User: The target is replication control protein PrgN: MRIKNYVYSHAINAFIIGYLGMSVEVFCELYNFKQGTLSSWVTREREVADLPVSFLYALSLAAGEPMDQVYNRLCVYEEEYKNYRKLASKKKKKYLDTE

The starting minibinder is: SELEKIIEEEKEAIKGMTDPDDIIKALKQLEIKVDELYDLDPSKRHYQEEFRQLKRQFYNRLITKIVRELKKNLSPEDFKKALELIPELIAELQ

Structure prediction before any mutation:
């Protein structure tokens, strides 16, 4: 995942768009989720640990990977996003201080 | 190894392709080579995993386009019927 240029605000977007290469819209159509539900998870910053099991299962079917691997990958993406936010804040400070 | 070098070159070549038919052919050739490498050296399974990822992303982008076309051109009822098989096809592509 490219942290410096990333537009993913949540691990589920990194997984679906970045890893699977599928739009969230089409994923929701194929696996019977409401796009508004996923949007709410993103906006409210729902933790990966609190995602429904049915959603993790759908990701595992889409990826062809066991659910434990899916969960671990989502946790990695969640940590990368947290680091991105910290880095973006520090980059603004560094930019003002160094240039 | 020579086979690893060829695999890496073919992975990069696929990323630059635009014609779906060319990409499908290249994926089939690459599959043969990553399987061959694993048969020769089981510690090199990661090439098969990287191949699966490349294949998945290509087909999911294609599926995204197809689903959007189906939604535009079919009644809601026919659209839902058409979508019933796609998750099974995705599972088979794994």

All structures and binding outcomes here are predicted by a model, not measured.

What does mutating binder isoleucine 86 to tyrosine do?

Expert: The mutant is expected to be a weaker binder. On helix 4, Tyr86 keeps isoleucine's contact with target Leu30 and adds packing and a hydrogen bond to target Tyr31. However, binder Leu83 loses Leu30 and binder Pro87 loses both, suggesting that the ring crowds its neighbours.

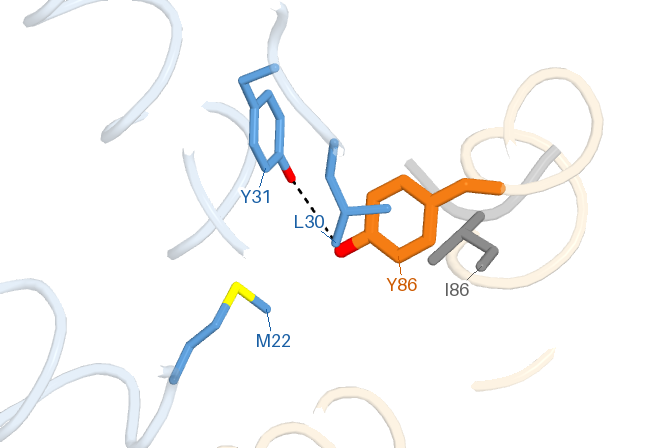
Isoleucine 86 (gray) to tyrosine (orange), with target Met22, Leu30 and Tyr31 (blue). Throughout, dashed lines are the polar contacts of just the one model drawn; the description keeps to bonds found in a majority of the models.

User: And arginine 56 to leucine?

Expert: Predicted binding is about the same, so the parent stays. On helix 3, Arg56 touches target Tyr19, Leu20, Ala63 and Glu65, whereas leucine reaches only Leu20. Binder Arg52 takes over the salt bridge to Glu65, which may compensate.

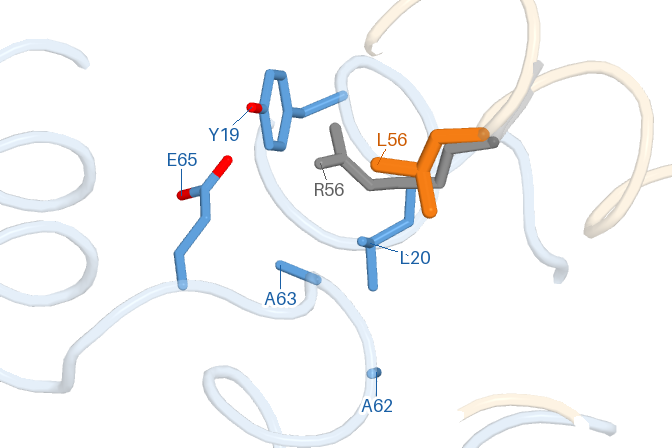
Arginine 56 to leucine, with target Tyr19, Leu20, Ala63 and Glu65.

User: What about phenylalanine 79 to leucine with leucine 93 to glutamine?

Expert: No real change in binding is expected, and neither helix 4 mutation is kept. Position 79 stops packing against target Glu29, while binder Lys71 starts to. Neither residue at 93 makes lasting contact with the target.

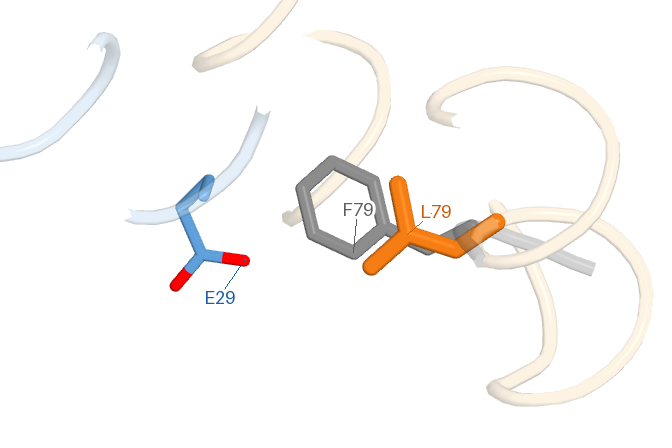
Phenylalanine 79 to leucine, with target Glu29.

User: Glutamine 53 to asparagine, together with leucine 83 to arginine?

Expert: This is predicted to be a stronger binder and becomes the parent. On helix 3, Asn53 still lies against target Tyr19, but hydrogen-bonds to its side chain instead of its backbone, while binder Arg56 loses its own bond to Tyr19. On helix 4, position 83 trades packing against target Glu29 and Leu30 for a salt bridge with Glu29. Either mutation could be responsible.

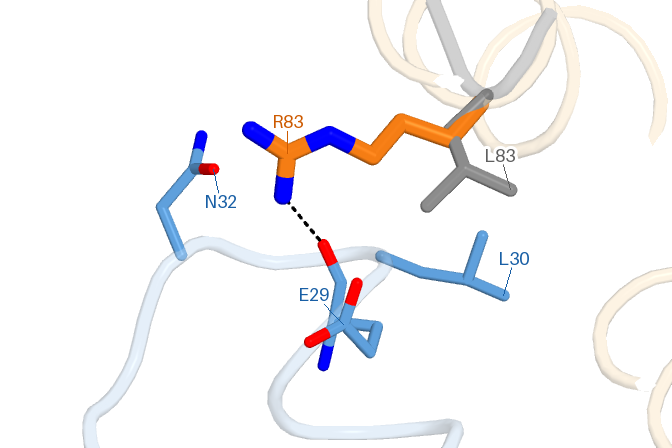
Leucine 83 to arginine, with target Glu29, Leu30 and Asn32.

User: How does isoleucine 63 to alanine fare?

Expert: A much weaker binder is expected. Ile63, on helix 3, only grazes target Met22 and Leu30, and alanine holds neither. That small loss hardly explains the drop; perhaps isoleucine's bulk supports the surrounding interface.

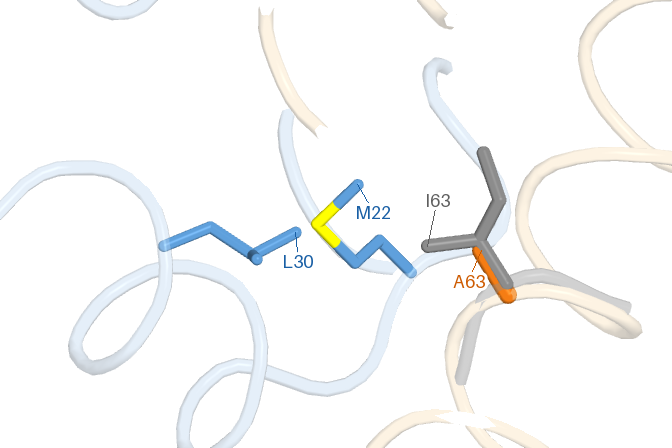
Isoleucine 63 to alanine, with target Met22 and Leu30.

User: What if arginine 83 goes back to leucine?

Expert: That gives a weaker predicted binder. Leucine rests against target Glu29 but cannot pair with its charge. Since binder Asn53 is unchanged, this isolates a benefit from Arg83, which stays.

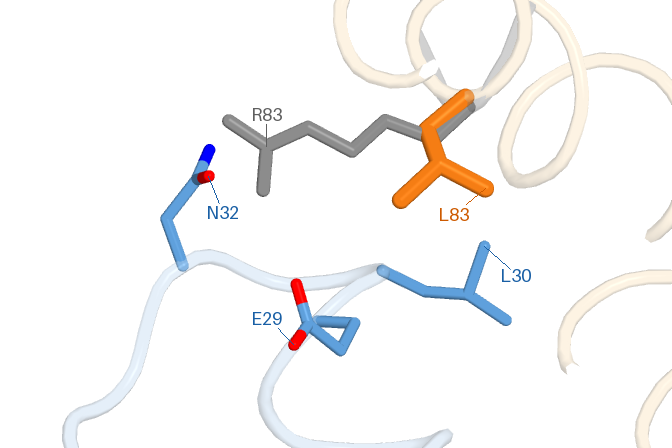
Arginine 83 to leucine, with target Glu29, Leu30 and Asn32.

User: And proline 87 to lysine?

Expert: The mutant is expected to be a stronger binder and is carried forward. Lys87 keeps proline's packing against target Leu30 and Tyr31 and adds a hydrogen bond to the Leu30 backbone. Binder Lys71 also gains packing against target Glu29. Removing a proline may steady helix 4 as well.

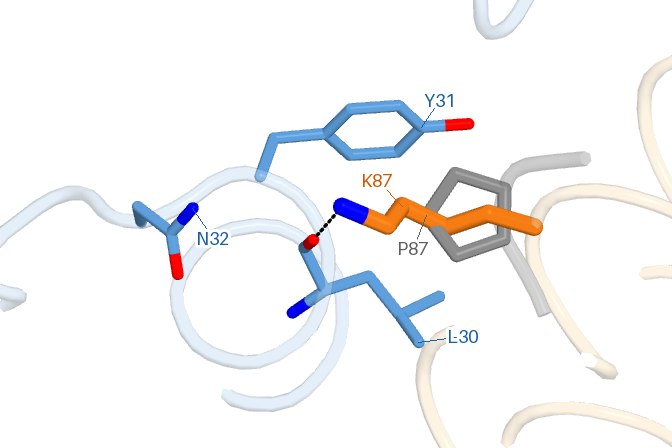
Proline 87 to lysine, with target Leu30, Tyr31 and Asn32.

User: What does threonine 64 to isoleucine do?

Expert: It yields a stronger predicted binder, the new parent. On helix 3, threonine touches only target Val26, while isoleucine also covers Met22 and Ser23. Binder Ile63 settles against Met22, though binder Asn60 loses its packing with target Leu20. The larger nonpolar side chain probably suits this mostly hydrophobic patch.

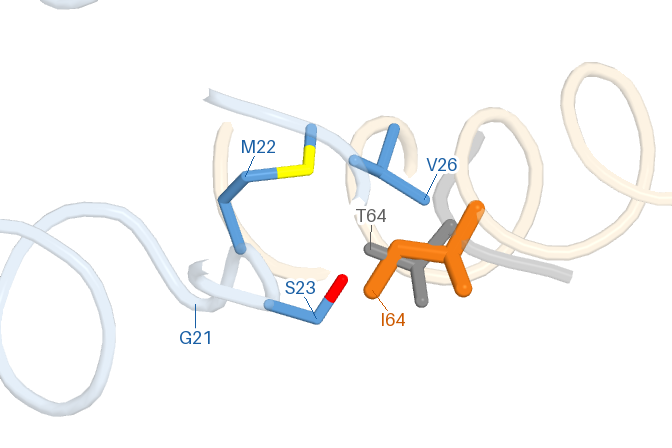
Threonine 64 to isoleucine, with target Gly21, Met22, Ser23 and Val26.

User: Phenylalanine 79 to arginine?

Expert: This mutant is expected to be a far weaker binder. Phe79 lies against target Glu29, which might seem to invite a positive charge, yet the mutant cannot be placed reliably on the target. Given the earlier tolerance of leucine, this position may need a nonpolar side chain to support the binder's fold.

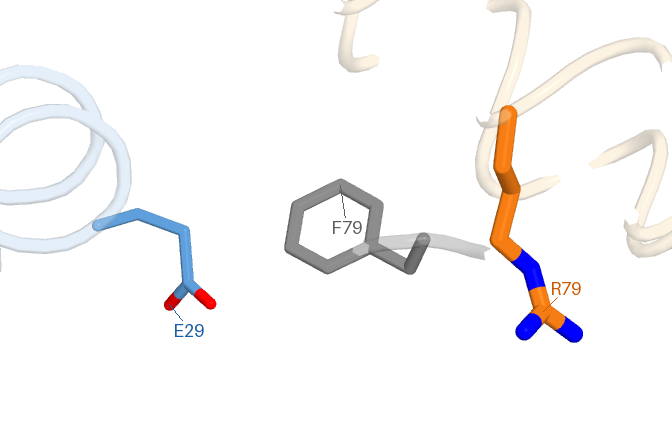
Phenylalanine 79 to arginine, overlaid on the parent's pose, with target Glu29.

User: How about isoleucine 64 to valine plus lysine 87 to asparagine?

Expert: Predicted binding is much weaker. No dependable complex emerges. The shorter side chains might fail to span target Met22, Ser23 and Val26 from position 64, or reach Leu30 and Tyr31 from 87, but their effects cannot be separated.

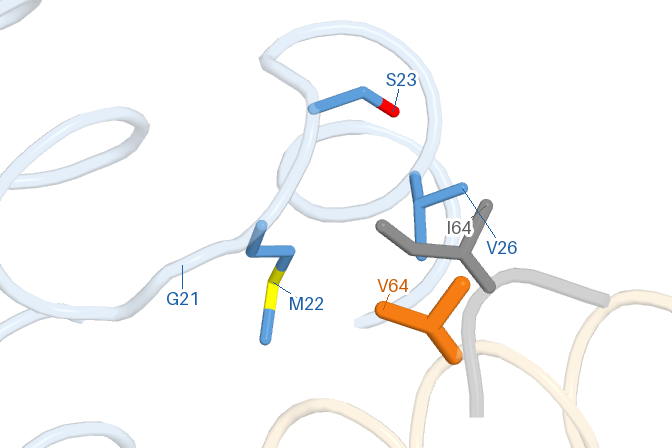
Isoleucine 64 to valine, with target Gly21, Met22, Ser23 and Val26.

User: What does arginine 83 to leucine do in the current parent?

Expert: Here a far weaker binder is expected. Arg83 now lies against target Leu30 and hydrogen-bonds to Asn32. Leucine touches target Glu29 and Leu30 but cannot form that bond, and binder Ile63, Val67 and Lys71 lose packing contacts too. Arginine may help seat both helices.

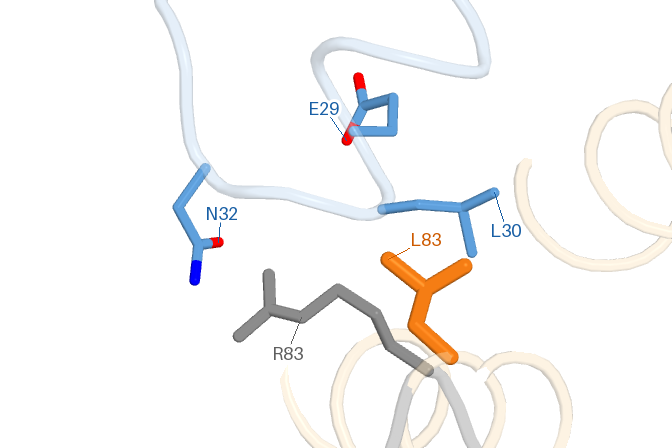
Arginine 83 to leucine, with target Glu29, Leu30 and Asn32.

User: And arginine 52 to tryptophan?

Expert: The prediction is a much weaker binder, with no reliable placement. Arg52, on helix 3, bonds to the backbone of target Ala63 and Gly64 in the starting design but has no persistent target contact in this parent, so contacts do not explain the result.

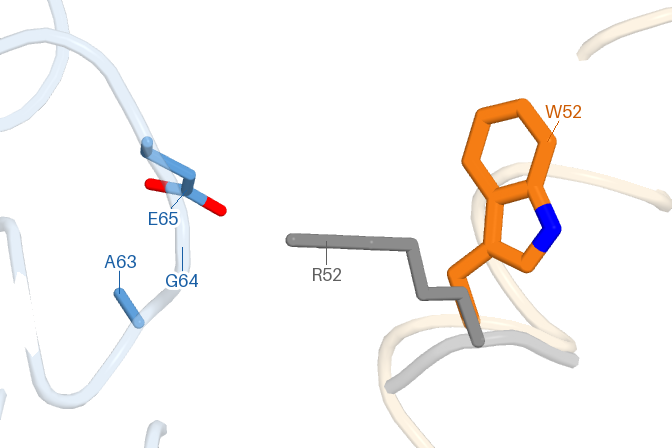
Arginine 52 to tryptophan, overlaid on the parent's pose, with target Ala63, Gly64 and Glu65.

User: Glutamine 57 to asparagine?

Expert: Binding is expected to weaken sharply. From helix 3, Gln57 hydrogen-bonds to the backbone of target Gly18 and Tyr19 and touches Gly21. Asparagine keeps none of this, and the binder docks differently. The same amide on a shorter arm apparently cannot reach.

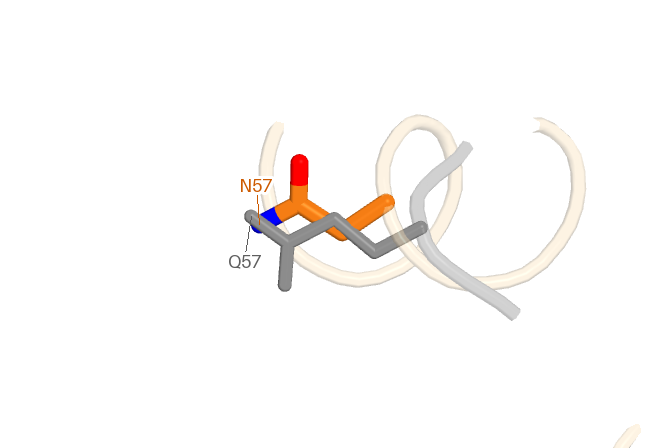
Glutamine 57 to asparagine, with the parent overlaid on the mutant's pose.

User: What about arginine 56 to histidine with isoleucine 64 to threonine?

Expert: Together they make a far weaker predicted binder, whose position on the target is uncertain. Histidine is unlikely to keep the salt bridge to target Glu65, and threonine reverses the mutation that covers target Met22 and Ser23. Histidine's share is unclear, especially as an earlier parent tolerates leucine at 56.

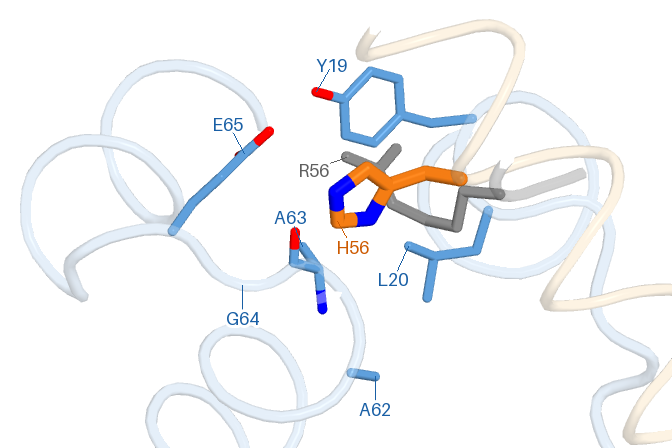
Arginine 56 to histidine, overlaid on the parent's pose, with target Tyr19, Leu20, Ala63 and Glu65.

User: Phenylalanine 79 to histidine, along with arginine 83 to valine?

Expert: This pair is expected to give a much weaker binder. In the parent, these residues cover target Glu29, Leu30 and Asn32; the mutant has no trustworthy bound structure. Added polarity at 79, lost hydrogen bonding at 83, or both could be the cause.

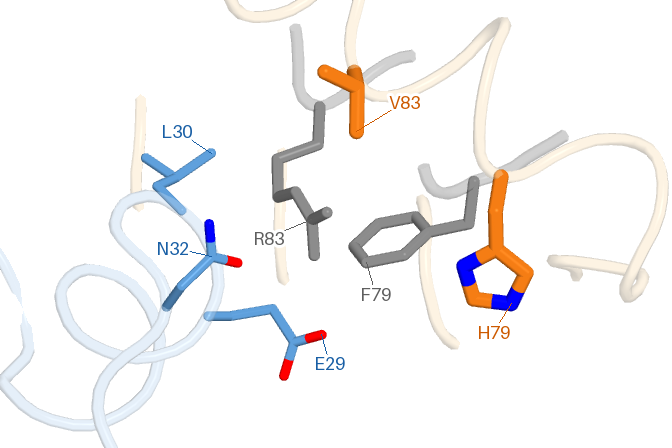
Arginine 83 to valine and phenylalanine 79 to histidine, overlaid on the parent's pose, with target Glu29, Leu30 and Asn32.

User: How does arginine 68 to lysine fare?

Expert: It is predicted to be a far weaker binder. Arg68, on helix 3, forms a salt bridge with target Glu25, whereas lysine merely brushes target Glu29 in a different binding arrangement. Charge alone seems insufficient without arginine's reach and broad hydrogen-bonding tip.

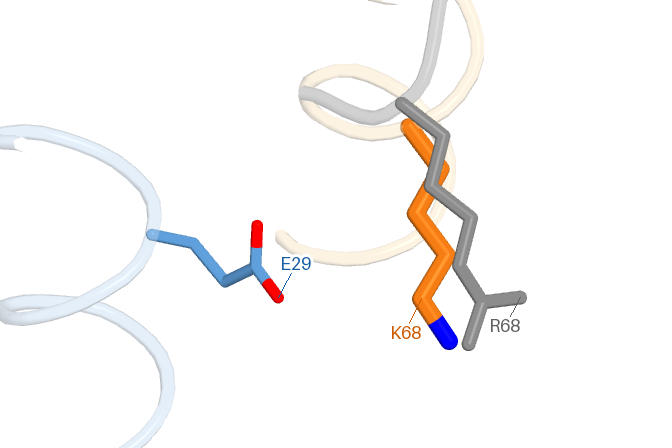
Arginine 68 to lysine near target Glu29, with the parent overlaid on the mutant's pose.

User: And arginine 83 to valine alone?

Expert: A much weaker binder is expected. Valine packs against target Leu30 and Tyr31 but loses the bond to Asn32. The binder shifts, pulling its Asn53 off target Tyr19 and ending the packing between its Arg56 and target Ala63. As with leucine, nonpolar contact appears a poor substitute for arginine's polar interactions.

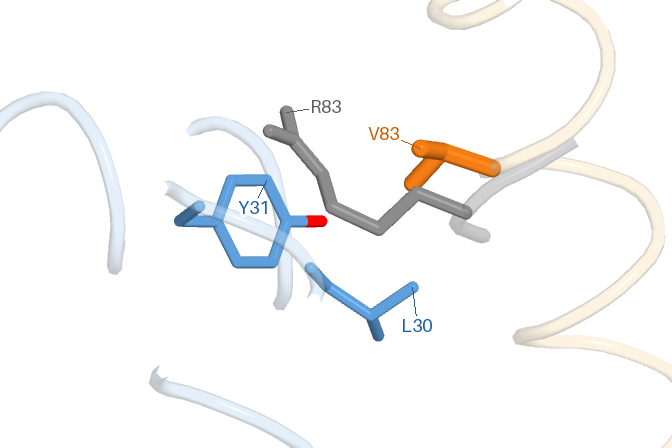
Arginine 83 to valine near target Leu30 and Tyr31, with the parent overlaid on the mutant's pose.

User: Which design is best overall?

Expert: It carries glutamine 53 to asparagine, threonine 64 to isoleucine, leucine 83 to arginine and proline 87 to lysine. It is expected to be a far stronger binder than the start, and its interface is modelled with confidence.

Its sequence is: SELEKIIEEEKEAIKGMTDPDDIIKALKQLEIKVDELYDLDPSKRHYQEEFRNLKRQFYNRLIIKIVRELKKNLSPEDFKKARELIKELIAELQ

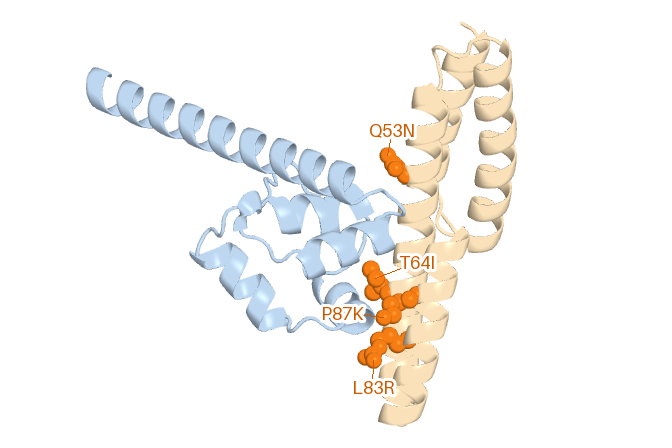
The final complex, with the target pale blue, the binder pale orange and mutated side chains as orange spheres.

User: What does this target want from a binder?

Expert: The predictions favor a nonpolar centre ringed by long polar side chains. Binder Ile63, Ile64, Val67 and Ile86 cover target Met22, Val26 and Leu30. Around them, binder Gln57 bonds to the target backbone at Gly18 and Tyr19, Arg68 pairs with target Glu25, Arg83 reaches target Asn32, and Lys87 bonds to the backbone of target Leu30.

They disfavor shortening the binder's side chain at 57 or 63, and also lysine at 68, leucine or valine at 83, tyrosine at 86 and tryptophan at 52. Position 79 appears best kept nonpolar, even beside an acidic target residue.